Nanobody design against a Nocardioides DUF4178 domain-containing protein

The target is a DUF4178 domain-containing protein from unclassified Nocardioides: MWTFRSSSPDEETRIVTTVTDRSRVVQGVRCVVVHDVESTLDGEVLEDTWDWYAQDVDGNVWYFGEDTTAYEDGTSSKEGSWETGVDGAQAGIVMPADPQPGDEYAQEFYAGEAEDRGQVLRVDGRHPQVPATYGALVVTRDTTPLEPKLVERKYYARGVGVVHEETVRGGRESVRLVSVRPNSST

The starting nanobody, numbered sequentially along its chain, is: QVQLVESGGGLVQPGGSLRLSCAASGSISSFIAVGWYRQAPGEQRESVASMDYYGDTNYADSVKGRFTISRDNAKNTVALQMNSLKPEDTAVYYCHAFRLSRYPSENYWGQGTQVTVSS

All structures and binding effects described here are computed predictions, not laboratory measurements.

The first variant changes the binder's tyrosine 53 to methionine, serine 101 to tryptophan and tyrosine 103 to leucine. Tyr53, in CDR2, rests on target Val57; in CDR3, Ser101 grazes target Trp62 and Tyr103 lies against target Gln90 and Phe109. The combination is predicted to weaken binding greatly. No reliable bound structure emerges, and the loss cannot be assigned to one mutation. The starting design remains the incumbent, the best so far and the base for the next variant.

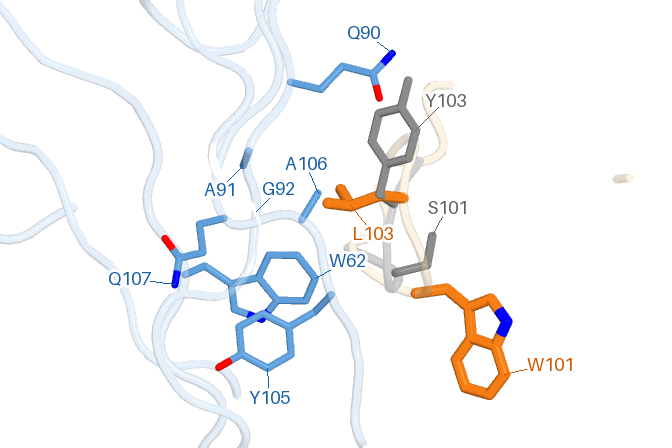
Tyrosine 103 to leucine and serine 101 to tryptophan, with old side chains gray, new ones orange and target residues, including Trp62, Gln90 and Ala106, blue. Here and below, any dashes link polar atoms that lie close in one sampled model; the description keeps to bonds found in a majority of the models.

Leucine 100 to glutamate alters a CDR3 residue that sits against the target's Trp62 and Phe64. The predicted effect is strongly negative, and the binder can no longer be placed with confidence. A carboxylate is probably costly to bury against these aromatic rings.

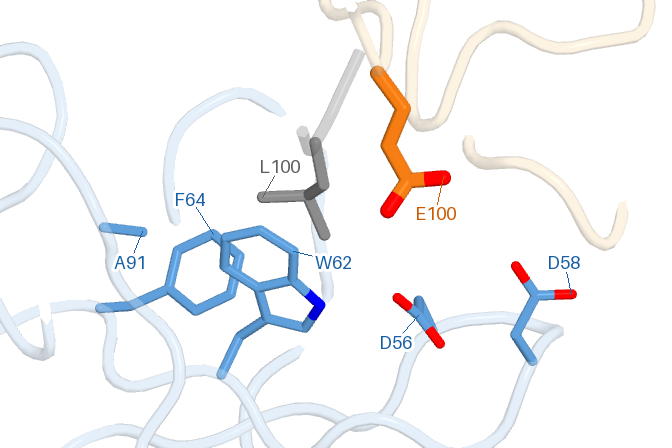
Leucine 100 to glutamate, overlaid on the incumbent's pose near target Asp56, Trp62 and Phe64.

Phenylalanine 98 to proline replaces a CDR3 ring that contacts target Gln27, Val29 and Phe64. This is predicted to weaken binding severely, leaving no dependable pose. Proline cannot cover the same surface and may also distort the base of the loop.

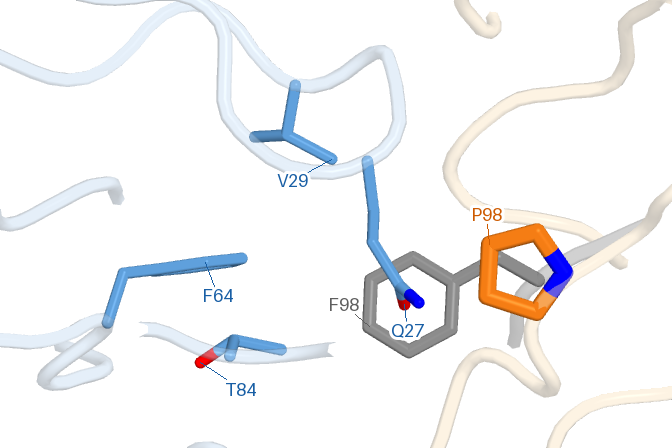
Phenylalanine 98 to proline, overlaid on the incumbent's pose beside target Gln27, Val29 and Phe64.

The next variant combines serine 50 to tyrosine, aspartate 52 to glutamate and arginine 102 to glutamine. In CDR2, Ser50 brushes target Val25 and Gly28, and Asp52 just reaches that same glycine, while Arg102 in CDR3 leans on target Ile93. Together they have a large negative predicted effect. The binding geometry becomes uncertain; the larger CDR2 side chains may lack room, though this variant cannot separate the causes.

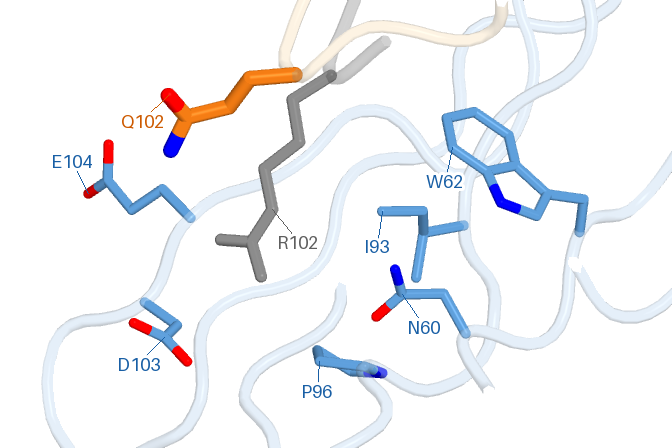
Arginine 102 to glutamine, overlaid on the incumbent's pose near target Trp62, Ile93 and Glu104.

Serine 101 to methionine changes the binder residue at the edge of target Trp62. The mutation is predicted to strengthen binding, and this variant becomes the incumbent. Met101 still only grazes the tryptophan, so the contacts do not explain the gain.

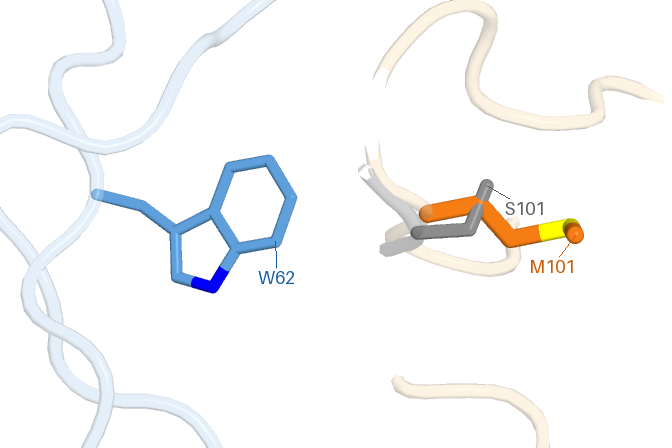
Serine 101 to methionine, beside target Trp62.

Tyrosine 54 to tryptophan, asparagine 58 to tyrosine and tyrosine 103 to phenylalanine come together. In CDR2, Tyr54 touches target Val57 and Asn58 touches target Val25, while Tyr103 meets target Gln90 and Phe109. The predicted effect is positive, and all three join Met101 in the incumbent. The earlier partners are kept, while Trp54 adds target Asp56, Phe103 adds target Ala106, and Tyr58 both lies against and hydrogen-bonds to target Arg30. The binder's own Asp56 loses its salt bridge to that arginine. Broader aromatic packing plausibly outweighs this loss, but no single mutation can take the credit.

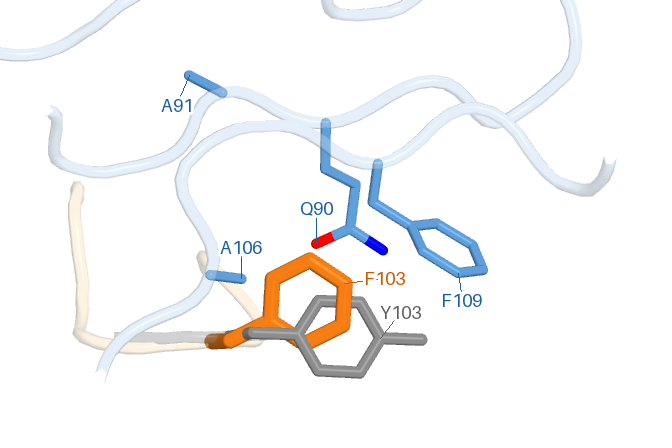
Tyrosine 103 to phenylalanine, among target Gln90, Ala91, Ala106 and Phe109.

Another variant carries tyrosine 53 to phenylalanine, leucine 100 to asparagine and serine 105 to arginine. Tyr53 contacts target Val57, Leu100 contacts target Trp62 and Phe64, and Ser105 in CDR3 hydrogen-bonds through its backbone to target Gln90. Binding is predicted to weaken sharply, with no trustworthy model of the complex. A polar residue at 100 is a reasonable suspect, given the glutamate result, but the other mutations may contribute.

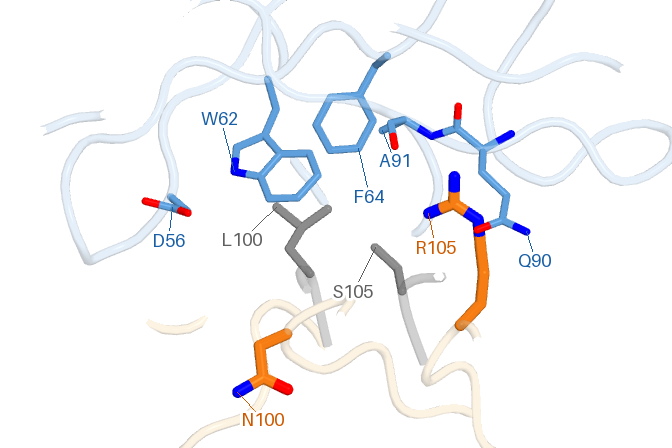
Leucine 100 to asparagine and serine 105 to arginine, overlaid on the incumbent's pose near target Trp62, Phe64 and Gln90.

Tryptophan 54 to isoleucine exchanges the binder ring that covers target Asp56 and Val57 for a branched side chain. The predicted effect is large and negative. Ile54 makes no consistent contact with the target, which suggests that hydrophobicity is not enough without the reach of a ring such as tyrosine's or tryptophan's.

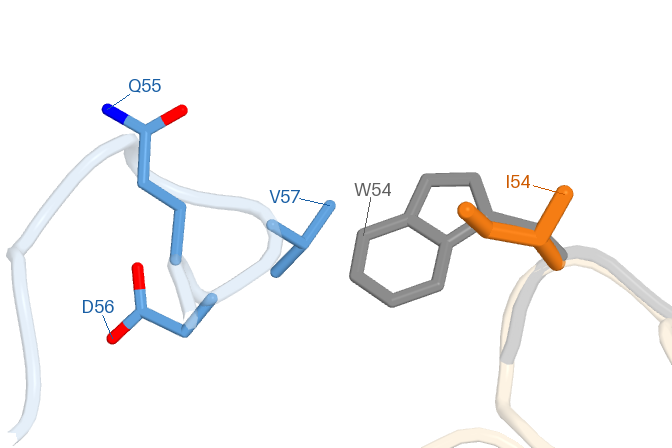
Tryptophan 54 to isoleucine, beside target Gln55, Asp56 and Val57.

Phenylalanine 98 to isoleucine returns to the binder residue spanning target Gln27, Val29 and Phe64. It is predicted to weaken binding. Ile98 retains only Gln27, and contacts shift elsewhere: Leu100 picks up target Asp56 and Phe103 target Ala91, but Trp54 leaves target Asp56, Arg102 leaves target Ile93, and Ser105 loses its backbone bond to target Gln90. The ring seems to help seat the whole binder, a job isoleucine does only in part.

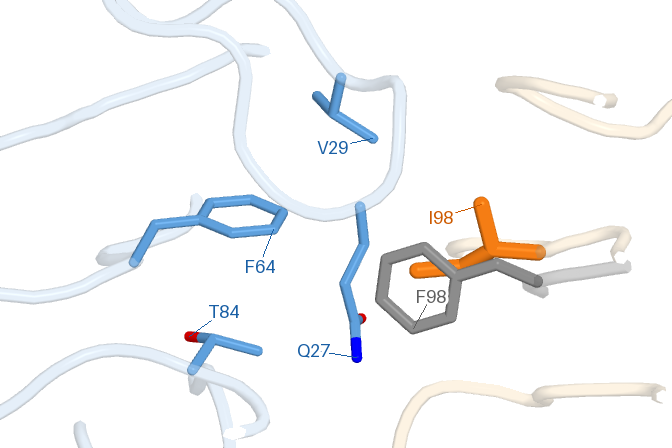
Phenylalanine 98 to isoleucine, with target Gln27, Val29 and Phe64.

Serine 105 to aspartate changes the binder residue whose backbone bonds to target Gln90. Here the predicted effect is negative. Asp105 keeps the bond and also presses against the glutamine, so lost contact is not the explanation. Partly shielding a charge from water may be the cost.

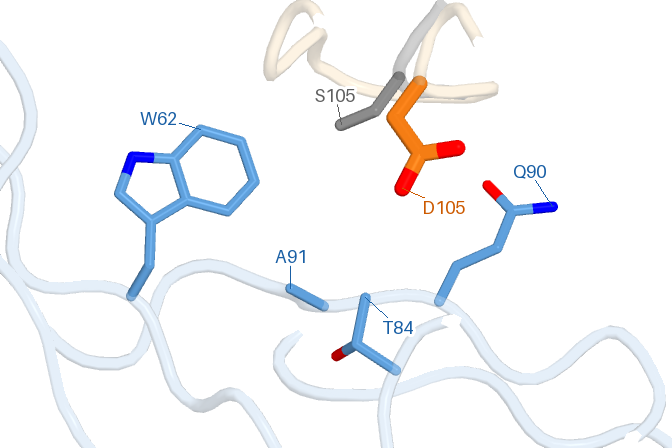
Serine 105 to aspartate, near target Trp62, Thr84, Gln90 and Ala91.

Arginine 102 to glutamine now appears alone, at the binder position resting on target Ile93. Predicted binding is essentially unchanged, and the incumbent keeps arginine. Gln102 touches target Trp62, Ile93, Tyr105 and Ala106 and hydrogen-bonds to the Ala106 backbone, yet these added contacts bring no evident benefit. The earlier loss involving this mutation therefore more likely came from positions 50 or 52, although the surrounding design has since changed.

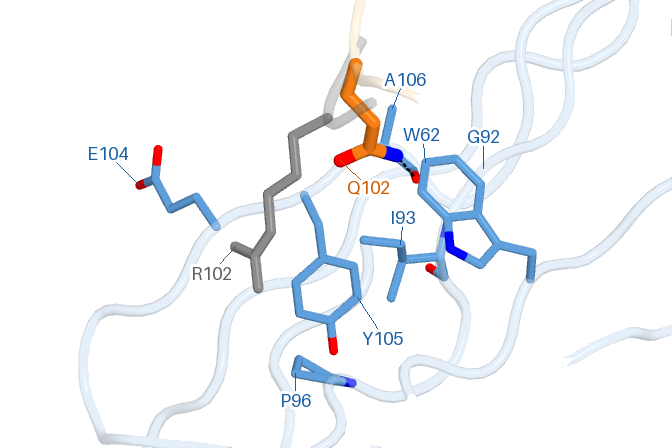
Arginine 102 to glutamine, among target Trp62, Ile93, Tyr105 and Ala106.

Tyrosine 58 to aspartate is combined with leucine 100 to tryptophan and serine 105 to methionine. On the target, Tyr58 engages Val25 and Arg30, Leu100 meets Trp62 and Phe64, and the Ser105 backbone bonds to Gln90. This variant is predicted to weaken binding greatly, and its placement is unreliable. Losing the ring at 58 and crowding the site at 100 are both plausible causes, neither isolated here.

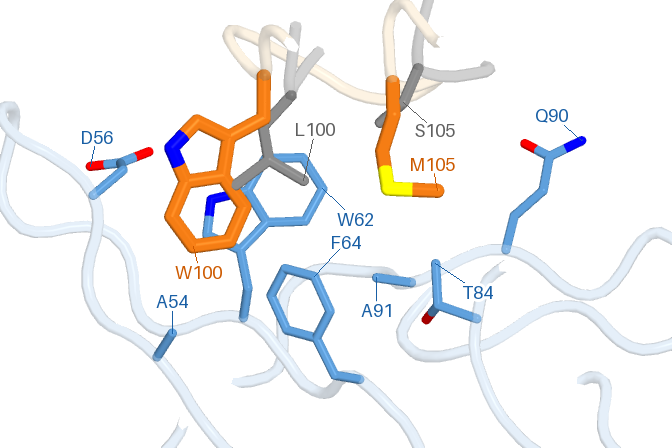
Leucine 100 to tryptophan and serine 105 to methionine, near target Trp62, Phe64 and Gln90.

Tyrosine 58 to arginine replaces the binder side chain that lies across target Val25 and Arg30 and hydrogen-bonds to the latter. A strongly negative effect is predicted. Arg58 keeps only Val25, although binder Ser50 now settles against target Gly28 and binder His96 bonds to target Gln27. Losing the hold on target Arg30, perhaps with repulsion between the positive charges, is the likely reason.

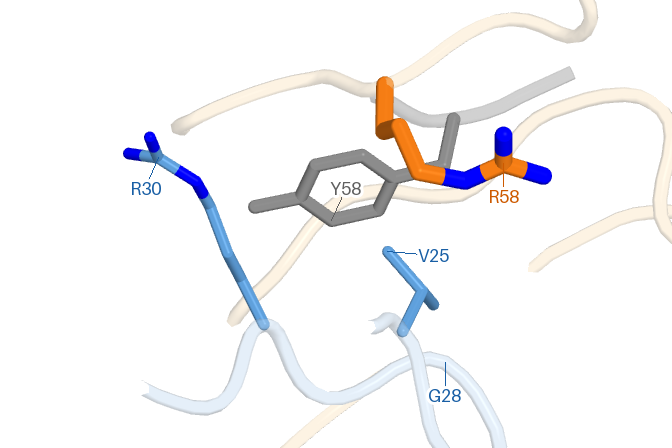
Tyrosine 58 to arginine, beside target Val25, Gly28 and Arg30.

Tyrosine 53 to methionine, previously part of a group, is made alone at the binder's contact with target Val57. The change is predicted to weaken binding. Met53 still reaches the valine, but neighbouring Trp54 loses target Asp56. The rigid tyrosine may help hold the tryptophan in position.

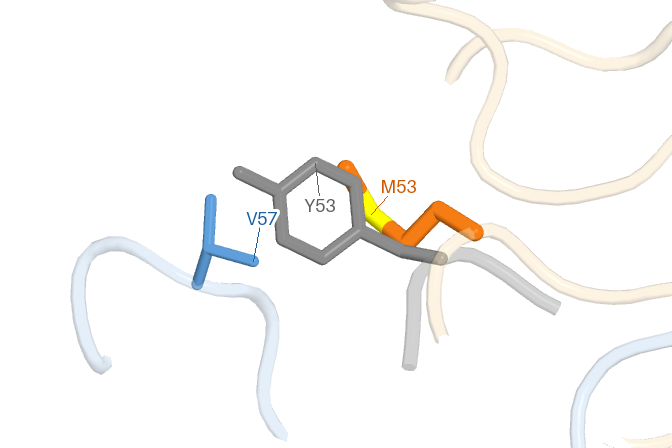
Tyrosine 53 to methionine, beside target Val57.

Asparagine 107 to leucine alters a CDR3 residue that hydrogen-bonds to target Gln27 in the starting design and only skims it in the incumbent. The predicted effect is strongly negative. Leu107 sits against the glutamine and binder His96 gains a hydrogen bond to it, so the contacts do not account for the loss. A polar side chain may simply suit this spot better.

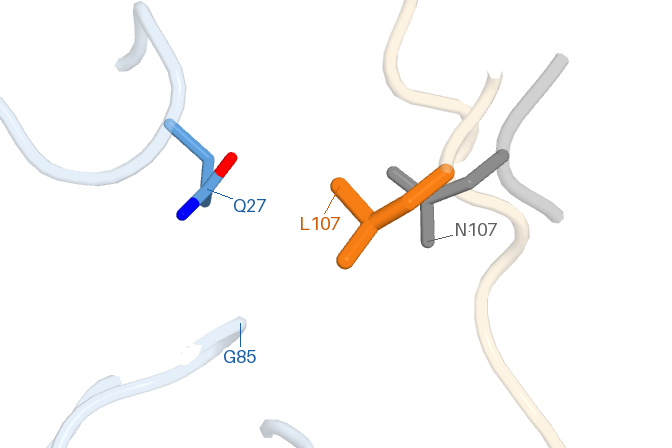
Asparagine 107 to leucine, near target Gln27 and Gly85.

Phenylalanine 98 to asparagine puts a small amide where the binder meets target Gln27, Val29 and Phe64. Binding is predicted to weaken drastically, and no convincing pose remains. With the proline result and the milder loss for isoleucine, this points to a need for substantial nonpolar bulk.

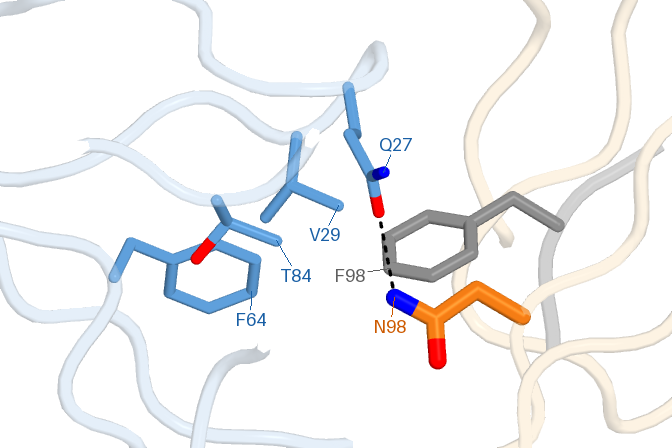
Phenylalanine 98 to asparagine, overlaid on the incumbent's pose beside target Gln27, Val29 and Phe64.

Tyrosine 58 to lysine comes with methionine 101 to phenylalanine and phenylalanine 103 to lysine. Tyr58 holds target Val25 and Arg30, Met101 brushes target Trp62, and Phe103 lies against target Gln90, Ala106 and Phe109. The predicted effect is heavily negative, with the bound arrangement left uncertain. Positive charges beside target Arg30 and Phe109 could both be unfavorable, but the share of each mutation is unknown.

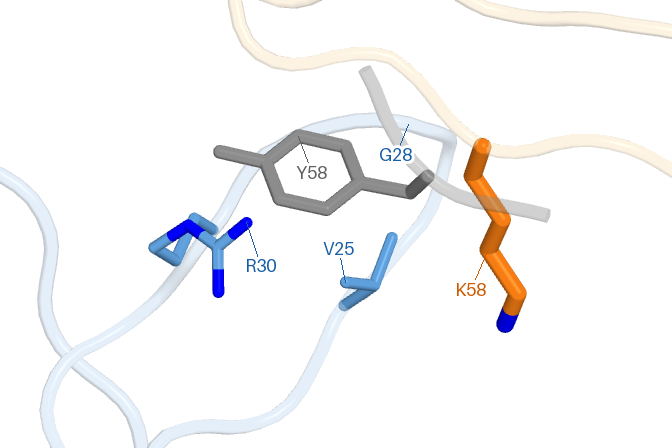
Tyrosine 58 to lysine, beside target Val25, Gly28 and Arg30.

The best design overall carries tyrosine 54 to tryptophan, asparagine 58 to tyrosine, serine 101 to methionine and tyrosine 103 to phenylalanine. Its interface is modelled with confidence, and it is predicted to bind far more strongly than the starting nanobody.

Its sequence is: QVQLVESGGGLVQPGGSLRLSCAASGSISSFIAVGWYRQAPGEQRESVASMDYWGDTYYADSVKGRFTISRDNAKNTVALQMNSLKPEDTAVYYCHAFRLMRFPSENYWGQGTQVTVSS

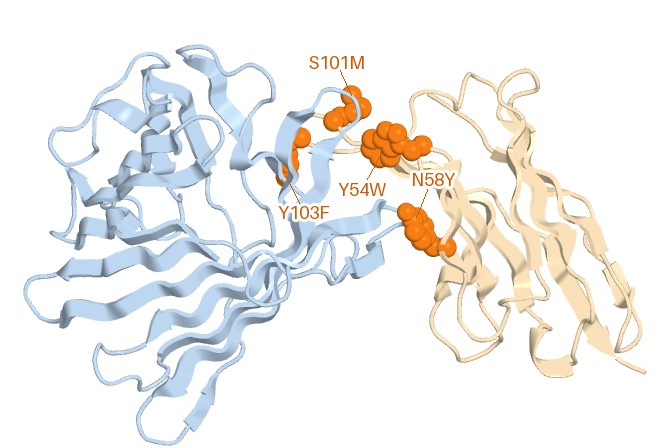
The whole final complex, with the target pale blue, the binder pale orange and side chains that differ from the start as orange spheres.

Against this target, the predictions favor a largely aromatic and nonpolar surface built from CDR2 and CDR3. In CDR3, they favor phenylalanine at 98 against target Gln27, Val29 and Phe64, and leucine at 100 against target Trp62 and Phe64. In CDR2, they favor rings at 53 and 54 over target Val57, and tyrosine at 58 to cover target Val25 and bond to target Arg30. Met101 helps for reasons the contacts leave open, while Phe103, against target Gln90, Ala106 and Phe109, is supported only as part of a group.

Binder position 102 accepts either arginine or glutamine, and the small, neutral Ser105 and Asn107 are best retained. The predictions argue against shrinking the rings at 54 and 98, methionine at 53, positive charge at 58, negative charge at 100 or 105, and leucine at 107. With less certainty, they also discourage enlarging positions 50 and 52 together beside target Gly28.